The target is the tRNA-binding domain of methionine–tRNA ligase from Thermus thermophilus.

Target sequence: DFAKVELRVAEVLAAEKHPNADRLLVLRLSLGNEERTVVSGIAKWYRPEELVGKKVVLVANLKPAKLRGIESQGMILAAQEGEALALVTVEGEVPPGAVVK

Starting nanobody (VHH), numbered sequentially rather than by an antibody scheme: EVQLVESGGGLVQPGGSLRLSCAASGFLFSLYAMSWVRQAPGKGLEWIGRIFVSGKTNYNPSLKSLVTISRDNSKNTLYLQMNSLRAEDTATYYCAKDTSTTYDTPGFEGIDYWGQGTTVTVSS

A model of the two together, with the target as the first chain:
């Protein structure tokens, strides 16, 4: 039922704790020529202030969904094993919006 | 509850300058675009411009030379700097919460909450 997954590099412009959910952060991401708001369940592992400026990998072609009252326009990728979680990023330099294949 | 409170309006002479402020509360200000809109007496609403989280701005082309929009996320405050004011700039100026994410979004699309406005009168 899902179309081919579209992955893009995004840069975190701003991040805040979700006002209605302890486990959620709300991120504003740059794709270079547009911005996206994404809600992500990474609050246990990341503080908002440490995310600003980081590159993440965004699933860019998901239907928007509301998560506890805030619309999310995608999902950022994370790797998880047990209690450890880490955001997926790019090792080198590419601009926000770059296609990930 | 979203609240937007504009201030800084008043009487100013033609050719003068004025900076309006908008205090925001009740939402995650730093994560939203914001817009300014105005309404001259007896006229319809006119969108002035919006500022995105990245700091990029998009202005009504007819007003672009007169205005600069800025924000201070640490104070949850939106600003409108107006210069070289003319009598036709007399209007009530409104701050607006904006859900836009695409830089080319036209005018009022994305605006979902409005302030009560502050009145600017440009007159000798």
């Amino acid at each position: 039922d899902f179309a081919k997954v579209e992955l893009r590099v995004a840069e975190v412009l701003a991040a805040e704790k979700h006002p209605n959910a302890d486990r959620l952060l709300v991120l504003r991401l740059s794709l270079g020529n547009e911005e996206r708001t994404v809600v992500s369940g990474i609050a246990k592992w990341y503080r908002p202030e440490e995310l600003v400026g980081k590159k993440v990998v965004l699933v860019a072609n998901l239907k928007p969904a509301k998560l506890r009252g805030i619309e999310s326009q995608g999902m950022i990728l994370a790797a998880q094993e047990g209690e450890a979680l880490a955001l997926v990023t790019v090792e080198g330099e590419v601009p926000p919006g770059a296609v990930v294949k | 509850e979203v609240q937007l409170v504009e201030s800084g309006g008043g009487l100013v002479q033609p050719g003068g300058s004025l900076r309006l402020s908008c205090a925001a509360s009740g939402f995650l200000f730093s994560l939203y675009a914001m817009s300014w809109v105005r309404q001259a007496p007896g006229k319809g609403l006119e969108w002035i411009g919006r500022i995105f989280v990245s700091g990029k701005t998009n202005y009504n082309p007819s007003l672009k030379s007169l205005v600069t929009i800025s924000r201070d996320n640490s104070k949850n405050t939106l600003y409108l700097q107006m210069n070289s004011l003319r009598a036709e700039d007399t209007a009530t100026y409104y701050c607006a919460k904006d859900t836009s994410t695409t830089y080319d979004t036209p005018g009022f699309e994305g605006i979902d909450y409005w302030g009560q406005g502050t009145t600017v009168t440009v007159s000798s």

All structures and effects on binding described here come from computational prediction, and none has been measured in a laboratory.

## L31→D and F52→H

What happens when the binder takes L31→D in CDR1 and F52→H in CDR2? The result is a large predicted loss, so the starting design remains the baseline. There, L31 rests against the target's A14, E16 and V26, and F52 against its E35. The variant cannot be placed reliably on the target. Losing two hydrophobic side chains is a plausible cause, though their effects cannot be separated.

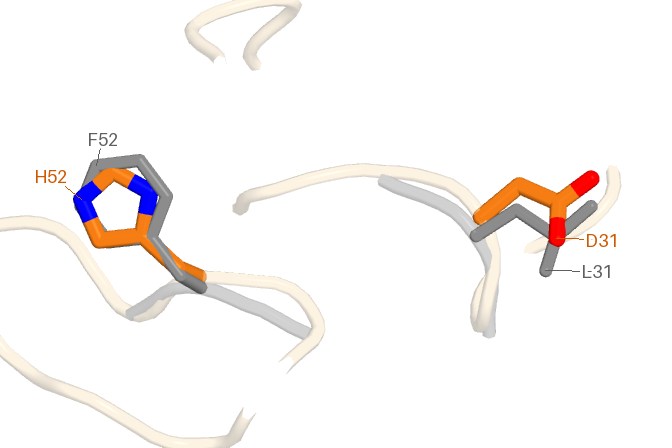
L31→D and F52→H, with the old binder laid onto the new pose, old side chains gray and new ones orange; target residues, blue in other close-ups, are too distant to be drawn. Here and below, any dashes link polar atoms that lie close in one sampled model; the text follows the consensus of the predictions, so the two can differ.

## L28→E and S54→K

How does the binder respond to two new charges, L28→E in CDR1 and S54→K in CDR2? It comes out far behind in the prediction. L28 lies against the target's E16, P19 and V26, whereas glutamate keeps only E16, a neighbour of like charge. K54 forms a salt bridge with target E11 but gives up serine's contact with target L13 and its side-chain hydrogen bond to target E35. Repulsion and lost contacts probably outweigh the new bridge.

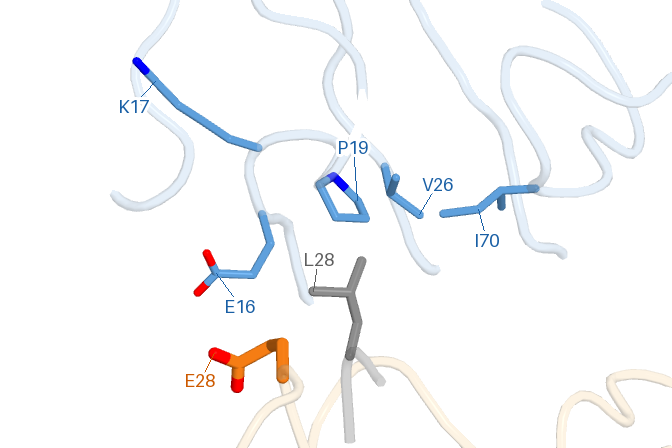
L28→E beside target residues E16, P19 and V26.

## L31→Q

Does a polar but uncharged side chain, L31→Q, suit CDR1? The mutation is predicted to be neutral and is not kept. Glutamine stays against target V26 and hydrogen-bonds to its backbone, as well as to target E16 and T37. Meanwhile binder S30 loses its bond to E16, and binder V53 and T101 lose some packing. The gains and losses appear to cancel.

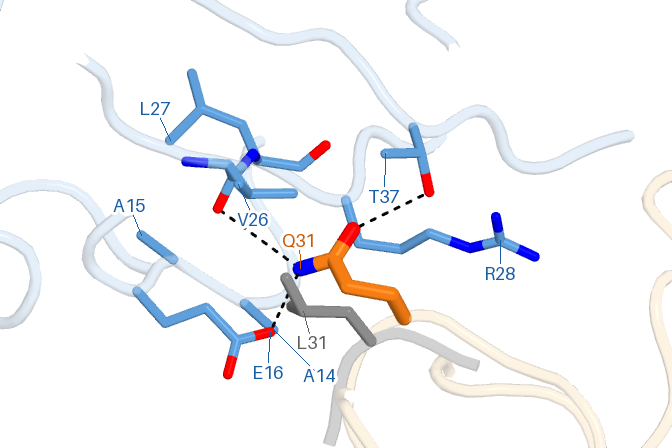
L31→Q among target residues E16, V26, R28 and T37.

## F52→D and T101→R

What follows from pairing F52→D in CDR2 with T101→R in CDR3? The modelled interface deteriorates sharply. Both original residues touch target E35, and T101 also pairs with it backbone to backbone. The variant has no dependable binding arrangement to inspect. Aspartate could be repelled by E35, but the much longer side chain at 101 may also be responsible.

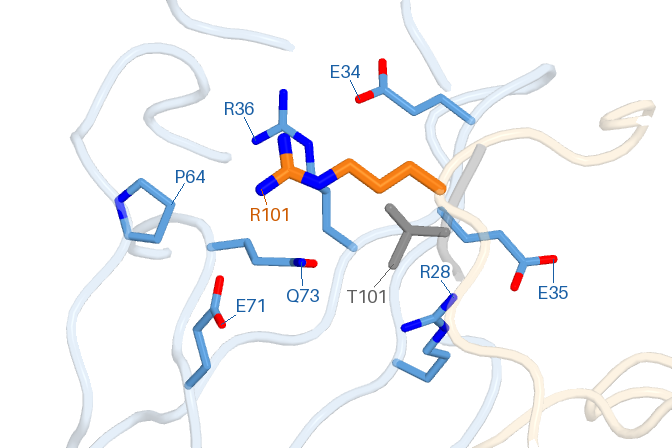
T101→R with target residues R28, E34, E35 and R36.

## F52→L

Can an aliphatic side chain replace the ring, as in F52→L? This mutation is predicted to be strongly deleterious. Leucine still touches target E35, and new contacts appear with the target's R36, T37 and Q73. However, binder V53 and S54 both leave target L13, and binder L28 leaves target E16. A broad aromatic side chain may help seat CDR2 in a way that hydrophobicity alone cannot.

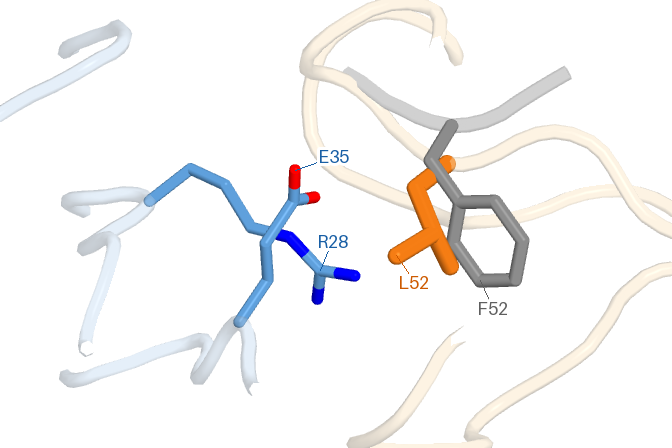
F52→L near target residues R28 and E35.

## A33→Y and T101→H

What do two added rings, A33→Y in CDR1 and T101→H in CDR3, do? The variant finishes about level in the prediction, and the baseline stands. Where alanine only grazes target R28, tyrosine lies against it and hydrogen-bonds to target E35. Histidine keeps the backbone pairing with E35 and adds bonds to target T37 and Q73. CDR2 seems to pay for this: F52 loses its contact with E35, and V53 loses its bond to E35 and its contact with target L13.

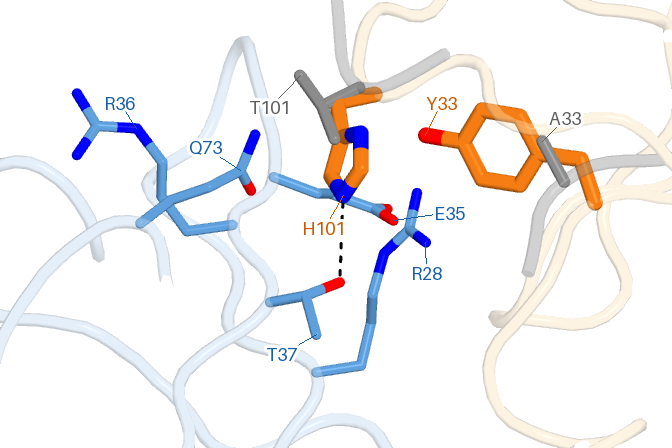
T101→H and A33→Y with target residues R28, E35, R36, T37 and Q73.

## L31→F and Y103→L

How does L31→F in CDR1 fare alongside Y103→L in CDR3? The pair brings a predicted loss. Phenylalanine covers more of the target, adding A15 and L27, but binder L28 comes away from target E16 and V26, and binder S30 loses its bond to E16. At 103, tyrosine's packing along target N33 to E35 and its hydrogen bond to E35 give way to a backbone pairing with N33. Either mutation could account for the loss.

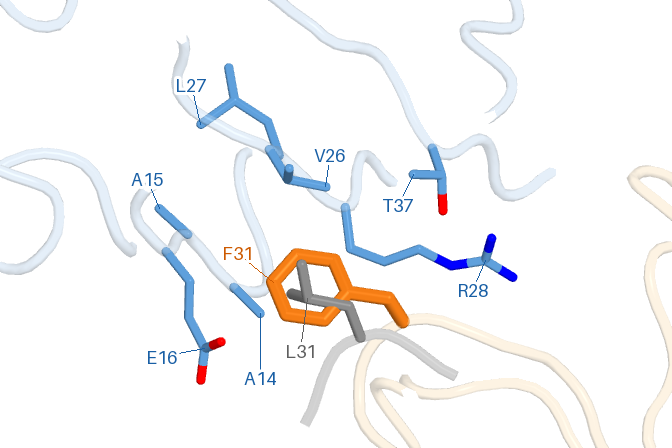
L31→F among target residues A14, A15, E16, V26 and L27.

## V53→D

What is the effect of V53→D, in the middle of CDR2? The variant falls far behind the baseline in the prediction and has no reliable docking position. Valine nestles against the target's L13 and R28 while its backbone bonds to target E35. Although aspartate might in principle pair with R28, it would put a negative charge beside both a leucine and a glutamate, which likely costs more.

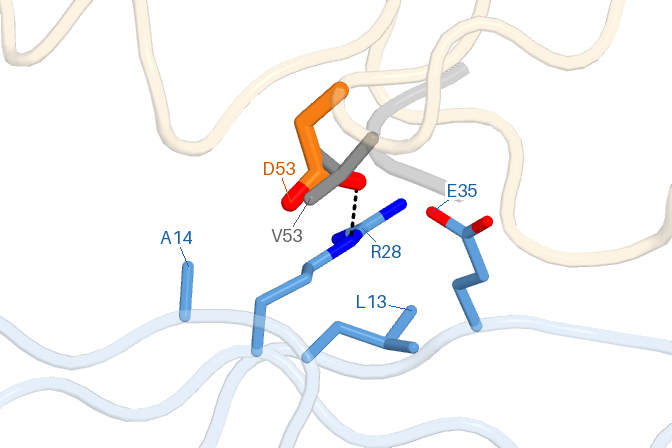
V53→D with target residues L13, A14, R28 and E35.

## L31→R and A33→Q

What if CDR1 receives both L31→R and A33→Q? A large predicted loss follows, leaving no trustworthy placement. In the baseline, L31 sits on the target's A14, E16 and V26, and A33 hardly reaches target R28. Arginine could be drawn to E16, but it may be too long for this site or be repelled by R28. Glutamine's share of the loss is unknown.

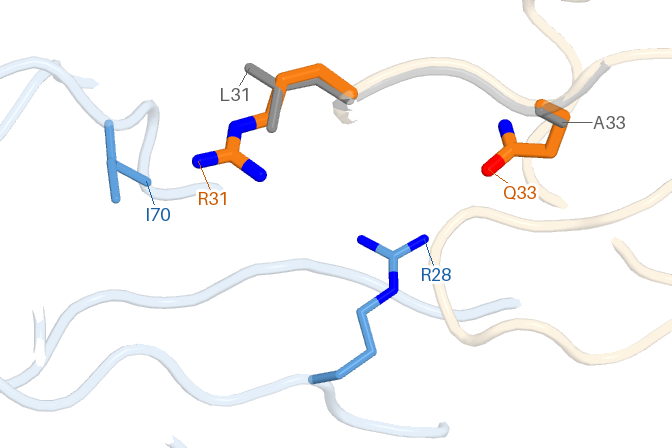
L31→R and A33→Q, with the old binder laid onto the new pose, and target residues R28 and I70.

## L31→F and K56→L

Does L31→F behave differently when its partner is K56→L in CDR2? The modelled interface again deteriorates. Position 56 makes no lasting contact with the target as either residue. F31 once more spreads onto target A15 and L27, while binder L28 and S30 lose the same contacts as before. The repetition suggests that the rigid ring displaces its CDR1 neighbours, although neither variant tests it alone.

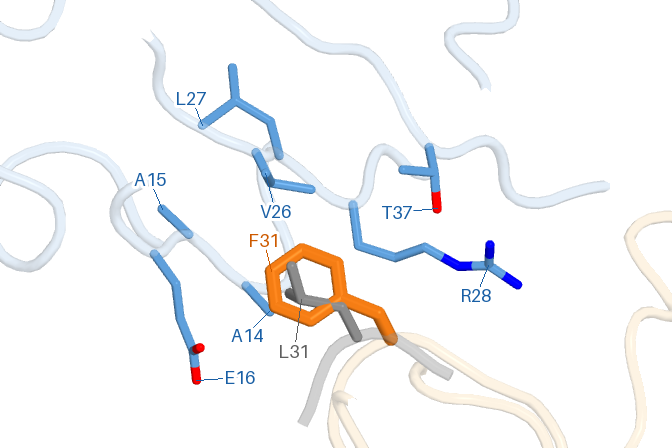
L31→F with target residues A15, E16, V26, L27 and R28.

## F52→W

What does a larger ring in CDR2, F52→W, bring? It brings a predicted gain, and this variant becomes the baseline. Tryptophan lies against target E35 just as phenylalanine does. Elsewhere, the backbone of binder L31 gains a hydrogen bond to target T37, and that of binder S100 loses one to target R28. These contacts explain little, but the order of tryptophan, phenylalanine and leucine suggests that a broad, flat surface suits the position.

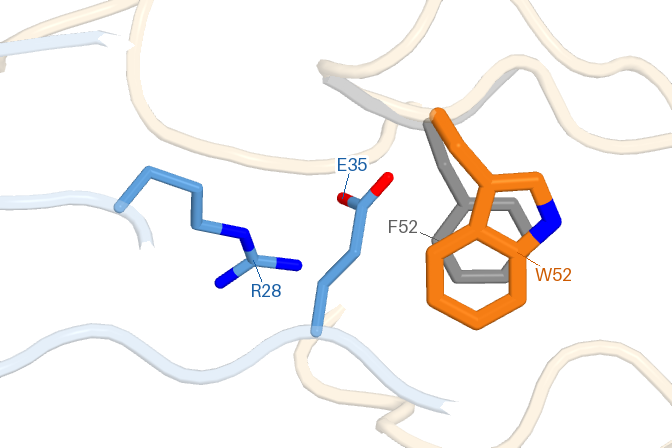
F52→W beside target residues R28 and E35.

## S30→R

With W52 in place, how does S30→R in CDR1 perform? The prediction is essentially unchanged, so the mutation is set aside. Serine already hydrogen-bonds to target E16. Arginine instead lies along E16, forms a salt bridge with it and bonds to the backbone of target A15. The cost of ordering a flexible side chain and stripping water from the charges may offset these additions.

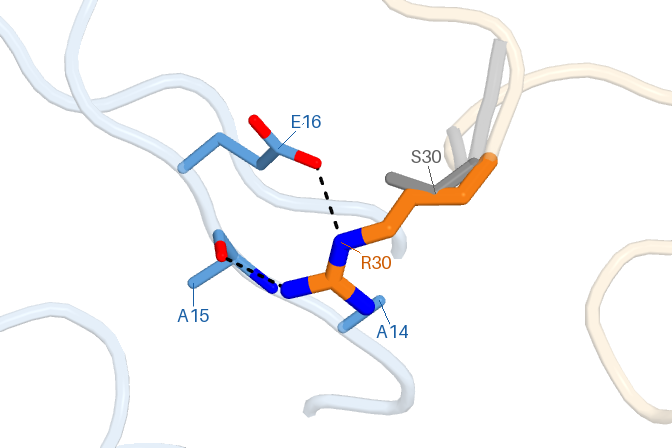
S30→R with target residues A14, A15 and E16.

## S30→M and L31→V

What comes of changing two CDR1 neighbours, S30→M and L31→V? Together they are predicted to be deleterious. Methionine touches target E16 without replacing serine's hydrogen bond. Valine contacts the target's V26 and R28 but no longer reaches its A14, A15 and E16. The missing bond, the shorter reach or both could be the cause.

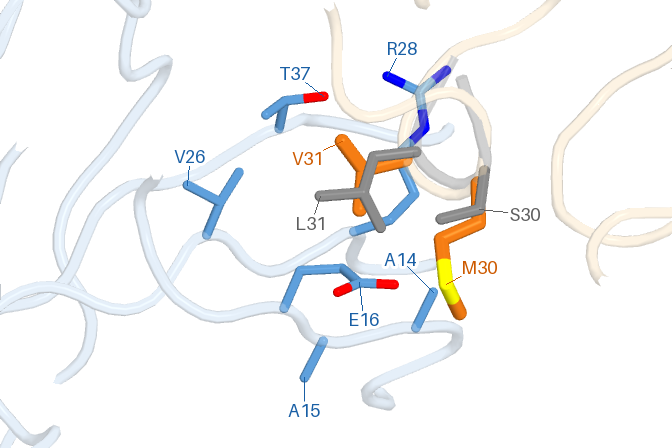
L31→V and S30→M with target residues A14, E16, V26 and R28.

## L31→M

How does an unbranched hydrophobic residue, L31→M, compare? It shows neither a predicted gain nor a loss, and leucine stays. Methionine preserves the contacts with target A14, A15, E16 and V26 and extends to target L27 and R28. Unlike phenylalanine, it covers this patch with its neighbours' contacts intact, perhaps because it can bend to fit.

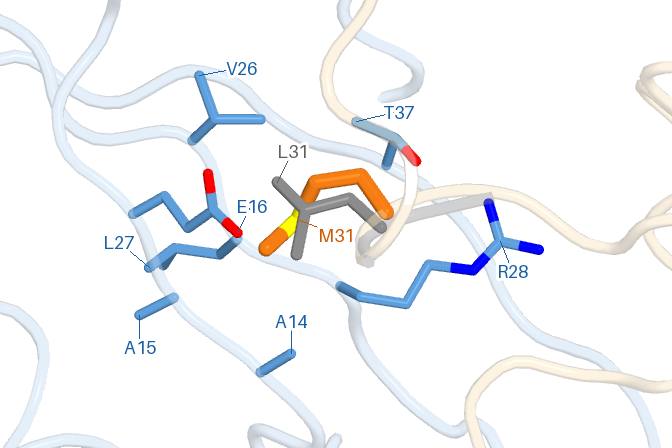
L31→M among target residues A14, A15, E16, V26, L27 and R28.

## Y103→N

What happens with a small polar residue in CDR3, Y103→N? The variant comes out behind in the prediction. In the current baseline, tyrosine pairs backbones with target N33, rests on N33 and target E35, and hydrogen-bonds to E35. Asparagine merely brushes N33. Other CDR3 residues find the target's E34 and Q73, but CDR1 loses contacts with its P19 and E16. Position 103 seems to need enough nonpolar bulk to stay against the target.

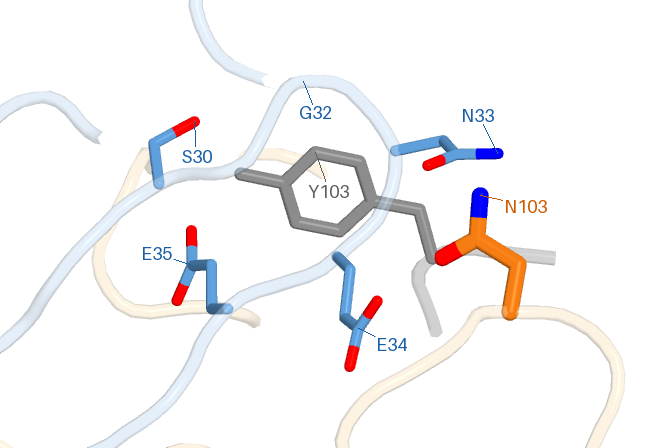
Y103→N near target residues G32, N33, E34 and E35.

## S30→R and Y103→L

How do two earlier mutations, S30→R and Y103→L, behave together? The modelled interface improves slightly, and both join W52 in the baseline. R30 again bridges to target E16 and bonds to the backbone of target A15. Leucine gives up tyrosine's contacts with target E35, but keeps the backbone pairing with target N33 and lies against N33 and E34. Since S30→R alone is neutral, leucine appears to tip the balance, at least when R30 is present.

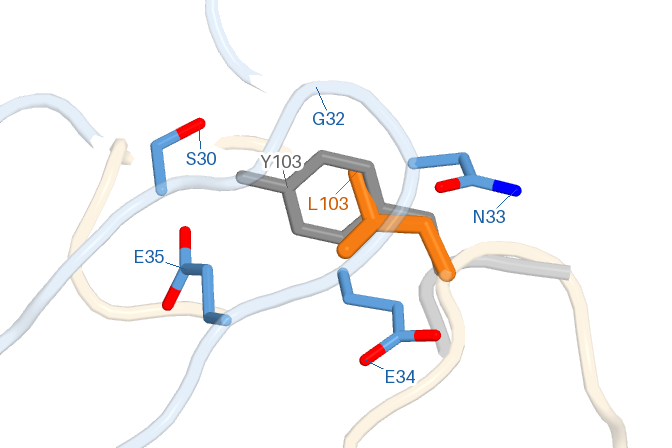
Y103→L beside target residues G32, N33, E34 and E35.

## S100→T and F108→V

Do S100→T and F108→V, both in CDR3, make a difference? They yield a slight predicted gain and are carried into the baseline. Position 100 only skims the target's R28 and E35 before and after, and position 108 has no persistent target contact. The contacts do not explain the gain, and neither mutation can be credited separately.

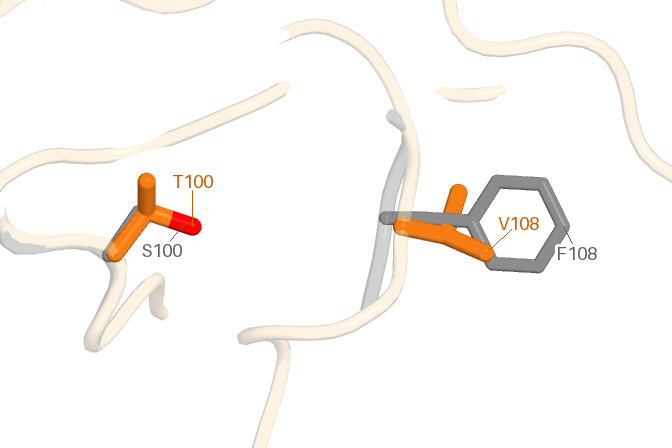
S100→T and F108→V, with no target residue near enough to be drawn.

## V53→E and S54→N

How does CDR2 respond to V53→E together with S54→N? The predicted loss is large, and the baseline is retained. V53 lies against the target's L13 and R28, while S54 bonds to target E35 through both backbone and side chain. The variant yields no credible complex. As with V53→D, an acid close to E35 is a likely problem, though replacing serine may contribute.

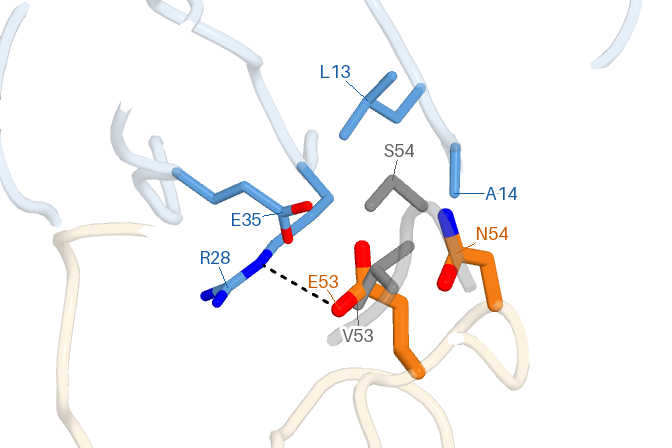
V53→E and S54→N with target residues L13, A14, R28 and E35.

## The resulting design

The best design overall carries S30→R, F52→W, S100→T, Y103→L and F108→V. It comes out far ahead of the start in the prediction, with a confidently modelled interface.

Final sequence: EVQLVESGGGLVQPGGSLRLSCAASGFLFRLYAMSWVRQAPGKGLEWIGRIWVSGKTNYNPSLKSLVTISRDNSKNTLYLQMNSLRAEDTATYYCAKDTTTTLDTPGVEGIDYWGQGTTVTVSS

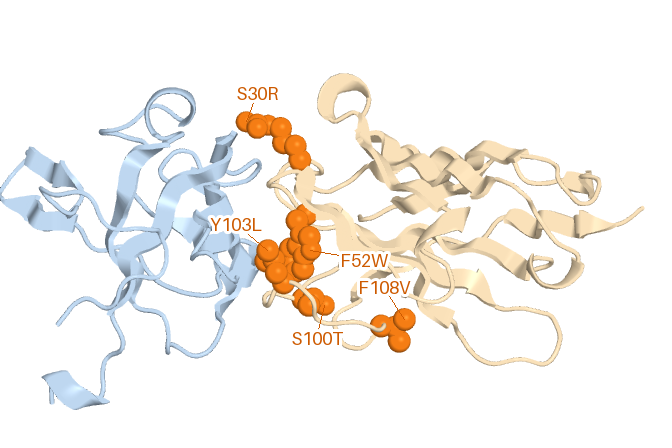
The whole final complex, with the target pale blue, the binder pale orange and the side chains that differ from the start as orange spheres.

The predictions favor a binder that gathers around target E35. That means a large aromatic residue at binder position 52, with tryptophan the best of those tried, a nonpolar valine at 53 against target L13 and R28, and a serine at 54 to hydrogen-bond with E35. In CDR3, they favor keeping the backbone pairings of T101 with target E35 and of residue 103 with target N33, using leucine or tyrosine at 103 rather than asparagine.

On the patch formed by target A14, E16 and V26, the predictions favor keeping leucine at binder position 28 and a medium-sized, uncharged residue at 31, where leucine, methionine and glutamine perform alike. Position 30 suits a polar partner for E16, either serine or arginine.

They disfavor an acid at 53 and leucine at 52. Less certainly, because these mutations come in pairs, they also disfavor an acid at 28 or 52, and a charge, a rigid ring or a shorter side chain at 31. Extra contacts bring no predicted benefit in themselves, especially when they come at the expense of those that neighbouring residues already make.